The starting design is an 82-residue minibinder against a CapA family protein from Bacillaceae. It lays its third and fourth strands alongside target strands, pairing backbone to backbone, while nearby side chains rest on a target helix.

Target sequence: METKRSPEPFQREWAKLMIDAGADGVIGSHPHVLQGFEYYKDKPISYSLGNFLFPNYIKGNAAQTGVLHLDIKNEKIGMTFVPYRISNDQIVKQNDREQLTVWNELQRLSYGDLQIEDGMIKDPNSVADAGN

Starting binder: MADELVYLYPPAAAGEPADEVDIPFPDDISLELVPLPSDDLRLVIARLPGGGLRLTVRPNPDARRPPPRSPDEPAFRVIVRR

Predicted structure:
Amino acid sequence: METKRSPEPFQREWAKLMIDAGADGVIGSHPHVLQGFEYYKDKPISYSLGNFLFPNYIKGNAAQTGVLHLDIKNEKIGMTFVPYRISNDQIVKQNDREQLTVWNELQRLSYGDLQIEDGMIKDPNSVADAGN
Amino acid sequence: MADELVYLYPPAAAGEPADEVDIPFPDDISLELVPLPSDDLRLVIARLPGGGLRLTVRPNPDARRPPPRSPDEPAFRVIVRR
Repeated sequence: METKRSPEPFQREWAKLMIDAGADGVIGSHPHVLQGFEYYKDKPISYSLGNFLFPNYIKGNAAQTGVLHLDIKNEKIGMTFVPYRISNDQIVKQNDREQLTVWNELQRLSYGDLQIEDGMIKDPNSVADAGN
Repeated sequence: MADELVYLYPPAAAGEPADEVDIPFPDDISLELVPLPSDDLRLVIARLPGGGLRLTVRPNPDARRPPPRSPDEPAFRVIVRR
């Protein structure tokens, strides 16, 4: 039984094909459940940011979402993710403990040995992130 | 220097052009991406040779038809911070 928290293989292949064809980033929302991240050839991929405007009866993983910040620099487009949740028809920024829980889960769900530190999504194998 | 708000919409029908926006900038820029309830769509980002970004809405590769579109149902809301 497949989990909604991981992208289908064809979705990963499509994102990489777009980058191989010249794209510099790919951001998705299917299946409206928050999923992990990947840097492919130093280009950002967000597989799903979840669902940000769904006021009625959203629970569990479907209520977990957030805002993705992209920093556009010459060397790399970096990702920073800020967790929010849907509660009582409101989008609520999560507290420090809740954010840490979400970041740790997203790190586990992400590809490429990514490290998420205070929401910043870092690739230890990237020259820009390695910081010499 | 107010934040710039950009909405990107799904194609009106199968075979129609994808929504696409060019965002010019001379220096570094930051985007804040807020996902909206859009079905099976992706935002594709590409750098432009002369500077700036091109943002394009694309359907999922397995989608056989795009979802119904209304003029007030954007796929993505992007806040541009300069």

Nothing here is measured in a lab: every structure and outcome is a computed prediction.

## Variant 1: L33F+R47Y

Problem: Binder L33, on the third strand, touches target I27, L68 and L70; binder R47, on the fourth, meets target D24 and I77. Does L33F+R47Y enhance affinity over the start?

Solution: No, predicted affinity is greatly diminished. Y47 adds contacts around target E75, while F33 stops packing against target L68. The rings may be too bulky, though neither is tested alone.

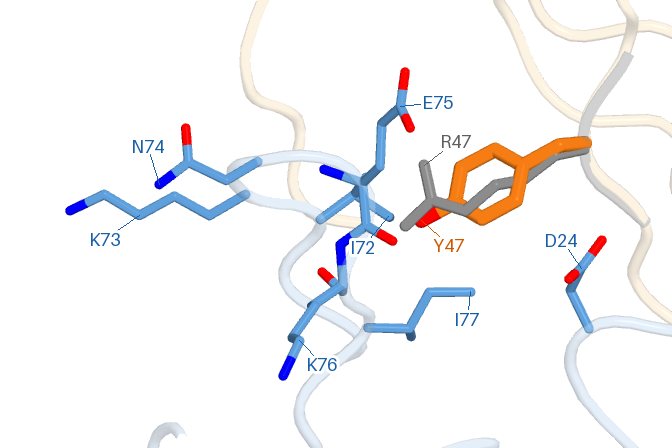
R47Y near target D24, E75 and I77, with the old side chain gray, the new one orange and target residues blue. The close-ups each come from a single predicted structure, whose polar contacts are dashed; the text counts only contacts that most of the models share.

## Variant 2: L33I

Problem: Binder L33 also hydrogen-bonds to the backbone of target L68. Does binding survive L33I intact?

Solution: Yes, predicted binding is intact, although I33 loses leucine's contacts and only grazes target L49. The contacts don't explain this tolerance. Ties are not carried forward, so the start remains the running best.

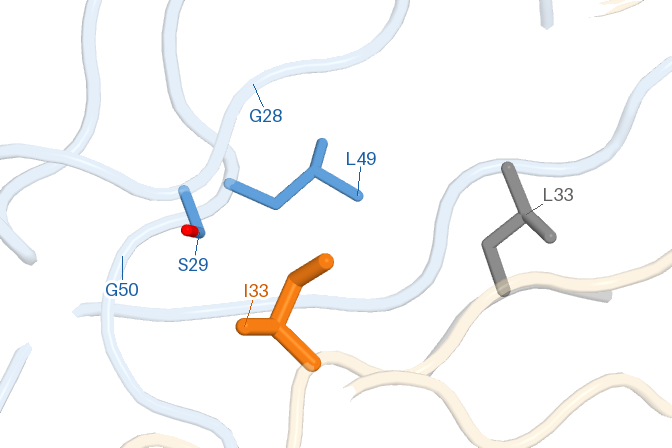
L33I near target S29 and L49, with the old binder laid onto the new pose.

## Variant 3: F25L+S38A

Problem: In the binder's loops, F25 leans on target I72, and S38's backbone bonds to target S29. Does F25L+S38A improve binding, or is it a liability?

Solution: Neither; it's predicted to be neutral. L25 leaves the target, while A38 keeps the backbone bond, which needs no serine hydroxyl.

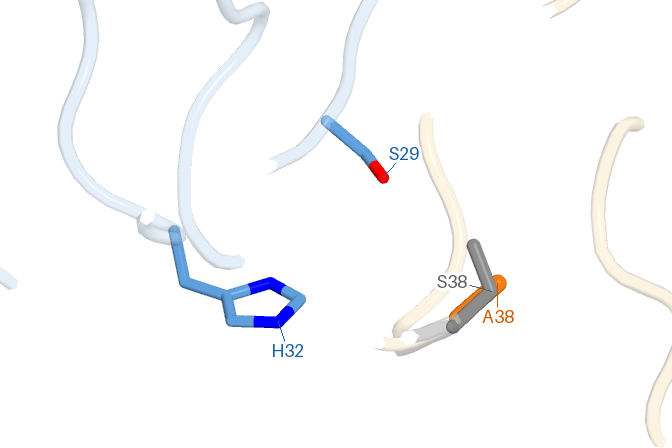
S38A beside target S29 and H32.

## Variant 4: V34I+R47E

Problem: Binder V34 touches target F52 and V67, and binder R47 lies against target D24. Does V34I+R47E at least match the running best?

Solution: No, its predicted binding falls short. I34 keeps valine's partners, but E47 brings a negative charge close to target D24. Repulsion is plausible, though the pair doesn't isolate it.

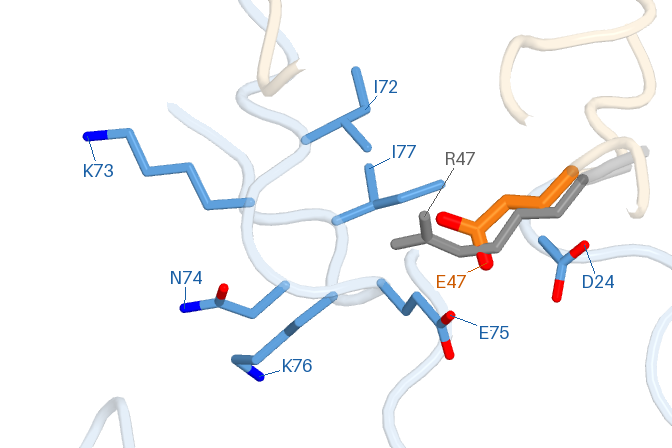
R47E near target D24 and I77.

## Variant 5: S38A

Problem: Binder S38 holds target S29 through its backbone. Does S38A alone enhance affinity?

Solution: No, computed affinity is comparable. Here A38 loses that bond and only brushes target H32, suggesting the bond is dispensable.

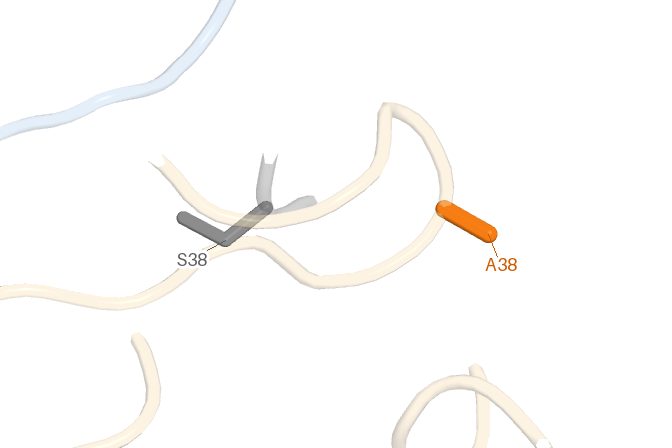
S38A, with the old binder laid onto the new pose and no target residue close enough to draw.

## Variant 6: P35A

Problem: Binder P35 ends the third strand, against target L49 and F52. Does binding survive P35A?

Solution: Yes, and it is predicted to improve. A35 touches target S29 and forms a backbone hydrogen bond with target F52. Proline lacks an amide hydrogen and restricts the backbone, so removing it probably lets the strand pairing extend. P35A is carried forward.

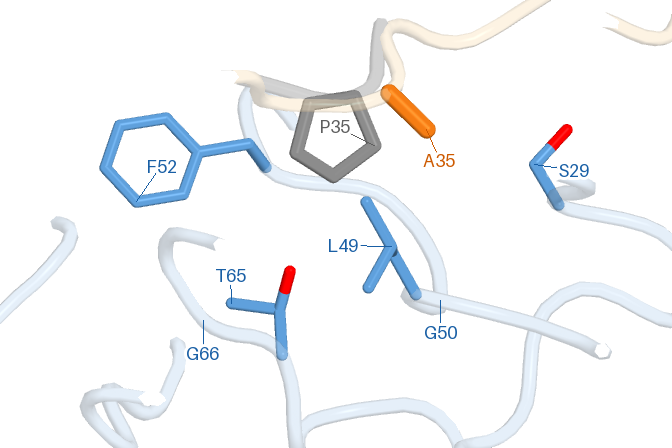
P35A among target S29, L49 and F52.

## Variant 7: I29A+V44L

Problem: Binder I29 packs and pairs backbones with target I72, while binder V44 touches target M18. Is I29A+V44L an improvement or a liability?

Solution: Neither, in the prediction. A29 nearly loses target I72, while the longer L44 reaches target V26 as well as M18. Loss and gain may cancel.

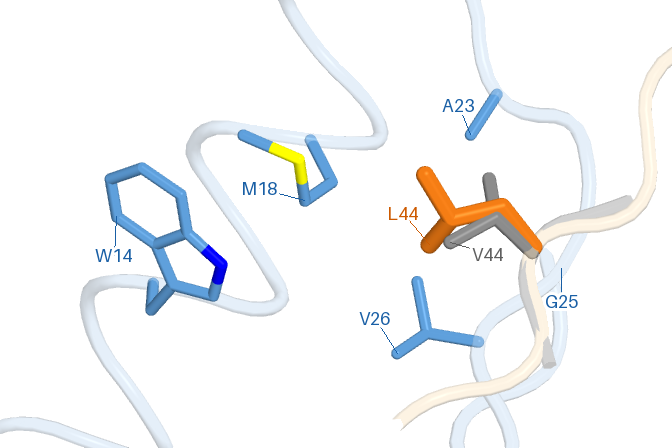
V44L near target M18 and V26.

## Variant 8: S30T+F76W

Problem: Binder S30 skims target L70 and D71, and binder F76 skims target I27. Does S30T+F76W clear the bar set by the running best?

Solution: Yes, it matches it in predicted binding. T30 hydrogen-bonds to target D71, and W76 covers target I27, G28 and S29. Binder L31 loses its packing against target L70, perhaps offsetting these gains.

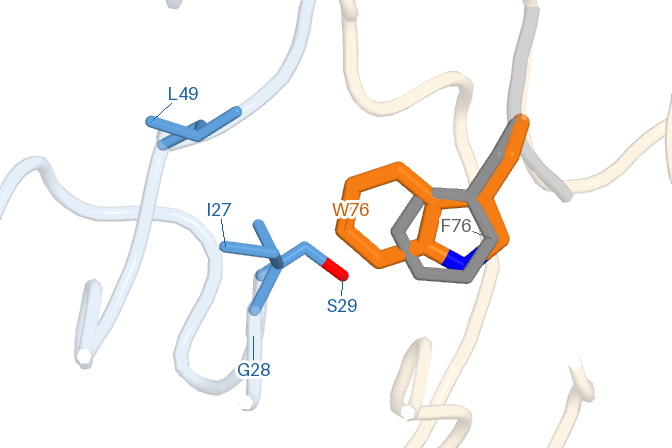
F76W beside target I27, G28 and S29.

## Variant 9: A46F

Problem: Binder A46, on the fourth strand, just reaches target G22, A23 and D24. Does A46F enhance affinity?

Solution: No, modelled affinity is comparable. The ring settles on target G22 and A23, small loop residues that probably offer it little burial.

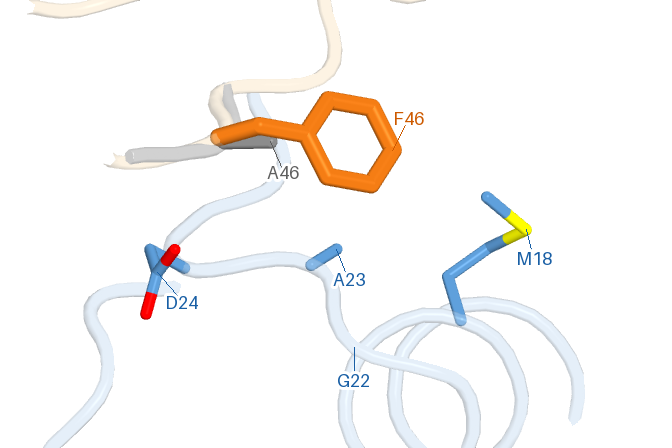
A46F beside target G22 and A23.

## Variant 10: S38V+R77K

Problem: Binder S38 now grazes target H32, and binder R77 grazes target F52. Does binding survive S38V+R77K intact?

Solution: No, it is predicted to weaken. V38 only brushes target S29 and H32, K77 has no stable contact, and binder R58 leaves target W14. Branched valine may suit the loop poorly, but either substitution could be responsible.

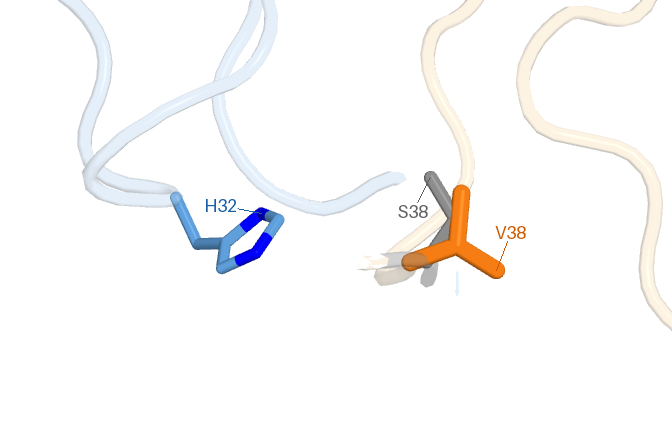
S38V near target H32.

## Variant 11: R58Y+P61M

Problem: Binder R58 and P61 both rest on W14 of the target helix, and P61 also meets target F10. Does R58Y+P61M help binding or hurt it?

Solution: Neither; the computed effect is neutral. Y58 adds target M18, M61 loses target F10, and binder R64 gains a salt bridge with target E8. It looks like an even trade.

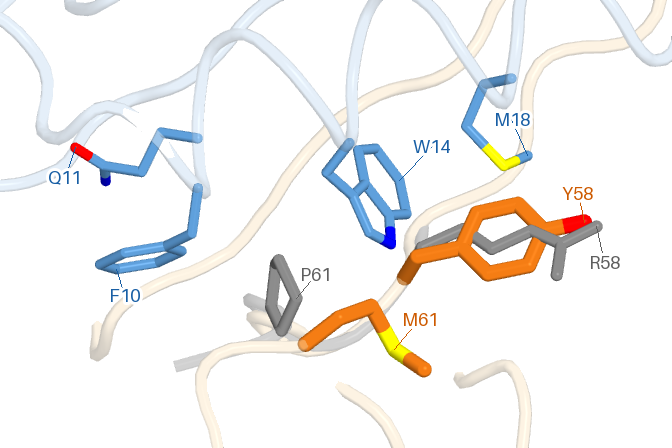
R58Y+P61M near target F10, W14 and M18.

## Variant 12: L33I+P37D

Problem: Binder L33 bonds to target L68 and touches L70, while binder loop residue P37 rests on target L53. Is L33I+P37D at least as good as the running best?

Solution: Yes, and its predicted binding surpasses it. I33 keeps both contacts and D37 only skims target L53, but binder S38 now hydrogen-bonds to target S29, and binder D39 meets target P31. Losing proline may let the loop resettle. L33I alone is neutral in the starting design, which hints at P37D without proving it. Both are carried forward.

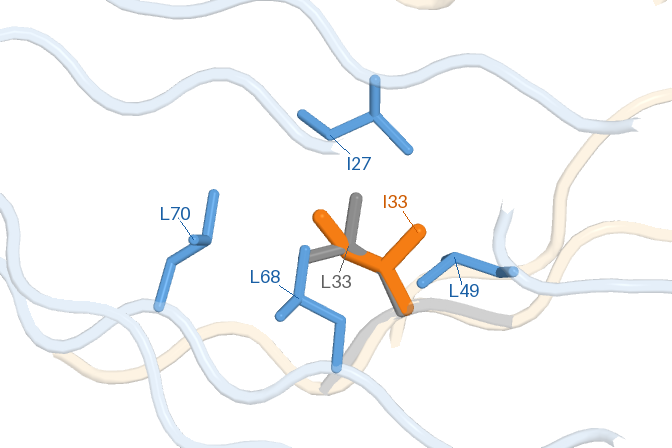
L33I among target I27, L68 and L70.

## Variant 13: L41N+R47M

Problem: Binder L41 grazes target G28 and S29, and binder R47 hydrogen-bonds to target D24 and N74. Does L41N+R47M enhance affinity?

Solution: No, predicted affinity is comparable. N41 stays peripheral, while M47 keeps the backbone bond to target D24 and lies against E75 and I77. A positive charge seems optional here.

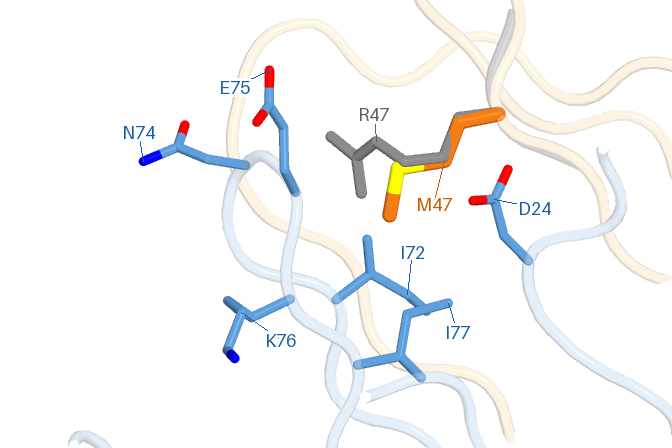
R47M near target D24, E75 and I77.

## Variant 14: I33R

Problem: Binder I33 pairs with target L68 and packs against L70. Does binding survive I33R?

Solution: No, it weakens in the prediction. R33 trades those partners for hydrogen bonds to the backbone of target S29, G50 and F52. A long, charged side chain probably fits the hydrophobic patch poorly and displaces the strand.

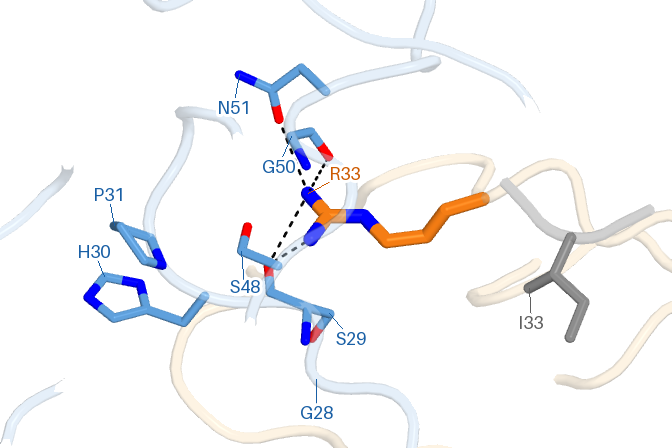
I33R near target S29 and G50, with the old binder laid onto the new pose.

## Variant 15: A35T

Problem: Binder A35 pairs backbones with target F52. Does A35T improve binding, or is it a liability?

Solution: Neither; it's modelled as neutral. T35 keeps that bond, adds one to target G50 and touches target S29 and L49. The backbone pairing, shared by alanine and threonine, seems to matter more than these extras.

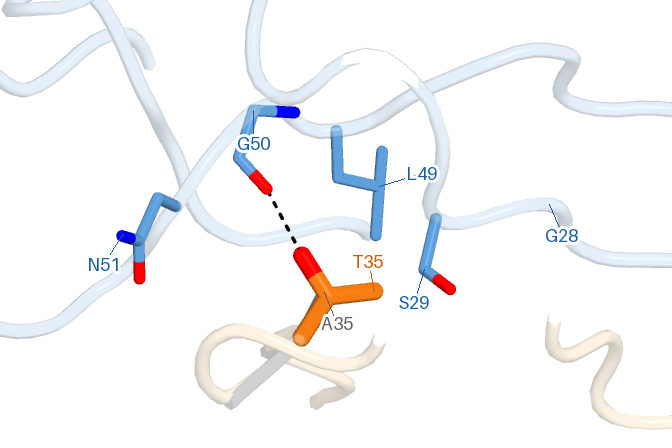
A35T among target S29, L49 and G50.

## Variant 16: D62V

Problem: Binder loop residue D62 rests on target F10. Does D62V keep up with the running best?

Solution: Yes, predicted binding matches it. V62 hardly reaches that ring, suggesting the contact contributes little.

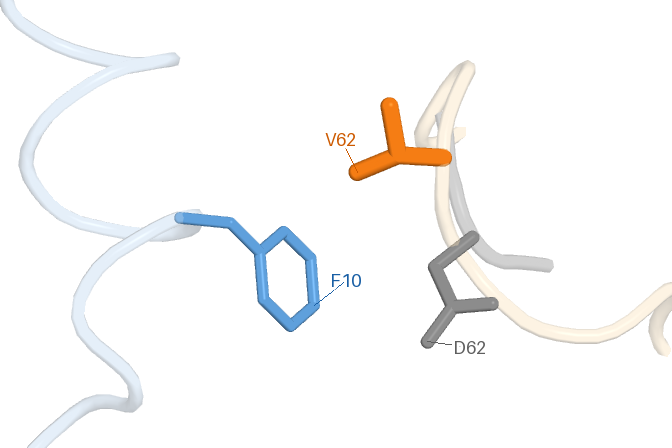
D62V beside target F10.

## Variant 17: R42K

Problem: Binder R42, on the fourth strand, lies against target W14 and V26. Does R42K enhance affinity?

Solution: No, expected affinity is comparable. K42 still touches target W14 and hydrogen-bonds to target Q11. Either long, positive side chain apparently suits the tryptophan ring.

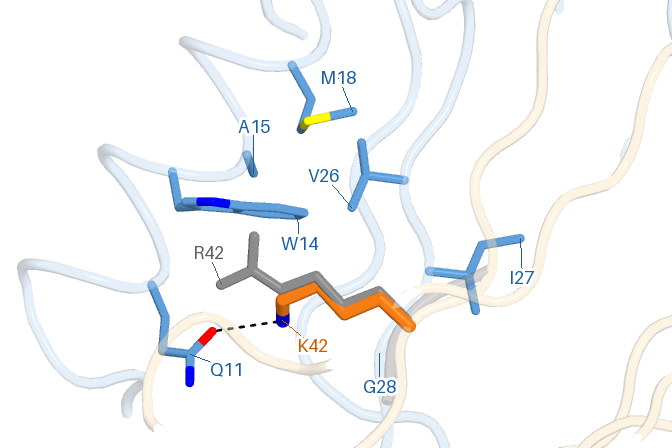
R42K near target Q11, W14 and V26.

## Variant 18: E32P+F76V

Problem: Binder E32, midway along the third strand, touches target H69, and binder F76 skims target I27. Does binding survive E32P+F76V intact?

Solution: No, predicted binding weakens sharply. P32 only brushes the target strand, V76 loses contact, and binder A35 loses its bond to target F52. Proline probably disrupts the pairing, though F76V may contribute.

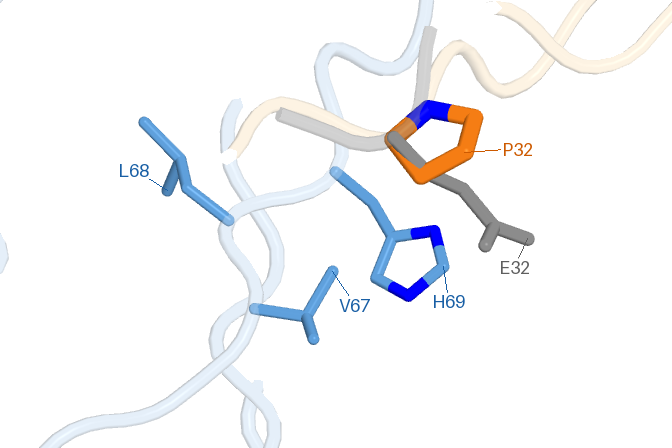
E32P beside target V67, L68 and H69.

## Variant 19: D37S

Problem: Binder D37 makes only glancing contact with target L53. Is D37S an improvement or a liability?

Solution: Neither; predicted binding holds level. S37 grazes target S29 and N51, and binder D39 replaces S38 in bonding to target S29. The negative charge at binder position 37 appears unnecessary.

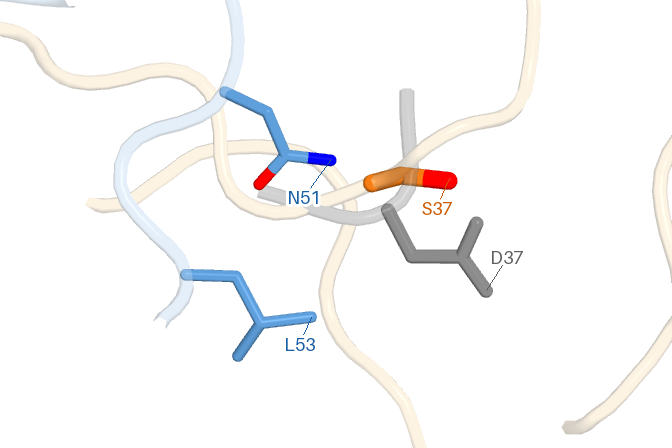
D37S near target N51 and L53.

## What this target wants

The best design overall is P35A+L33I+P37D, with a confidently modelled interface and better predicted binding than the start.

Final binder: MADELVYLYPPAAAGEPADEVDIPFPDDISLEIVALDSDDLRLVIARLPGGGLRLTVRPNPDARRPPPRSPDEPAFRVIVRR

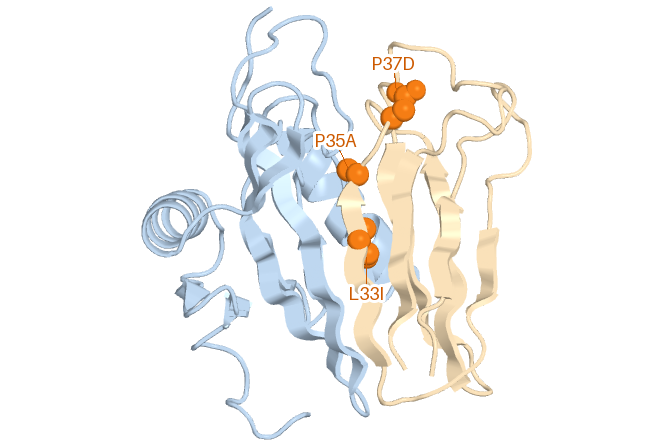
The final complex, with the target pale blue, the binder pale orange and side chains that differ from the start as orange spheres.

The predictions favor a binder built on strand pairing. Binder positions 29, 31, 33 and 35 pair with target I72, L70, L68 and F52, while binder positions 43, 45 and 47 bond to target I27, G25 and D24. Beside them, arginine or lysine at binder position 42 covers target W14.

On the binder, the predictions favor leucine or isoleucine at 33, alanine or threonine over proline at 35, and a small polar residue such as aspartate or serine at 37. Position 47 accepts arginine or methionine. Extra contact from larger side chains at 46, 58 or 76 brings no predicted gain in the variants tried.

They argue against arginine at 33. Less certainly, because each comes with a second substitution, they also disfavor proline at 32, aromatic rings at 33 and 47, valine at 38, and a negative charge at 47 facing target D24.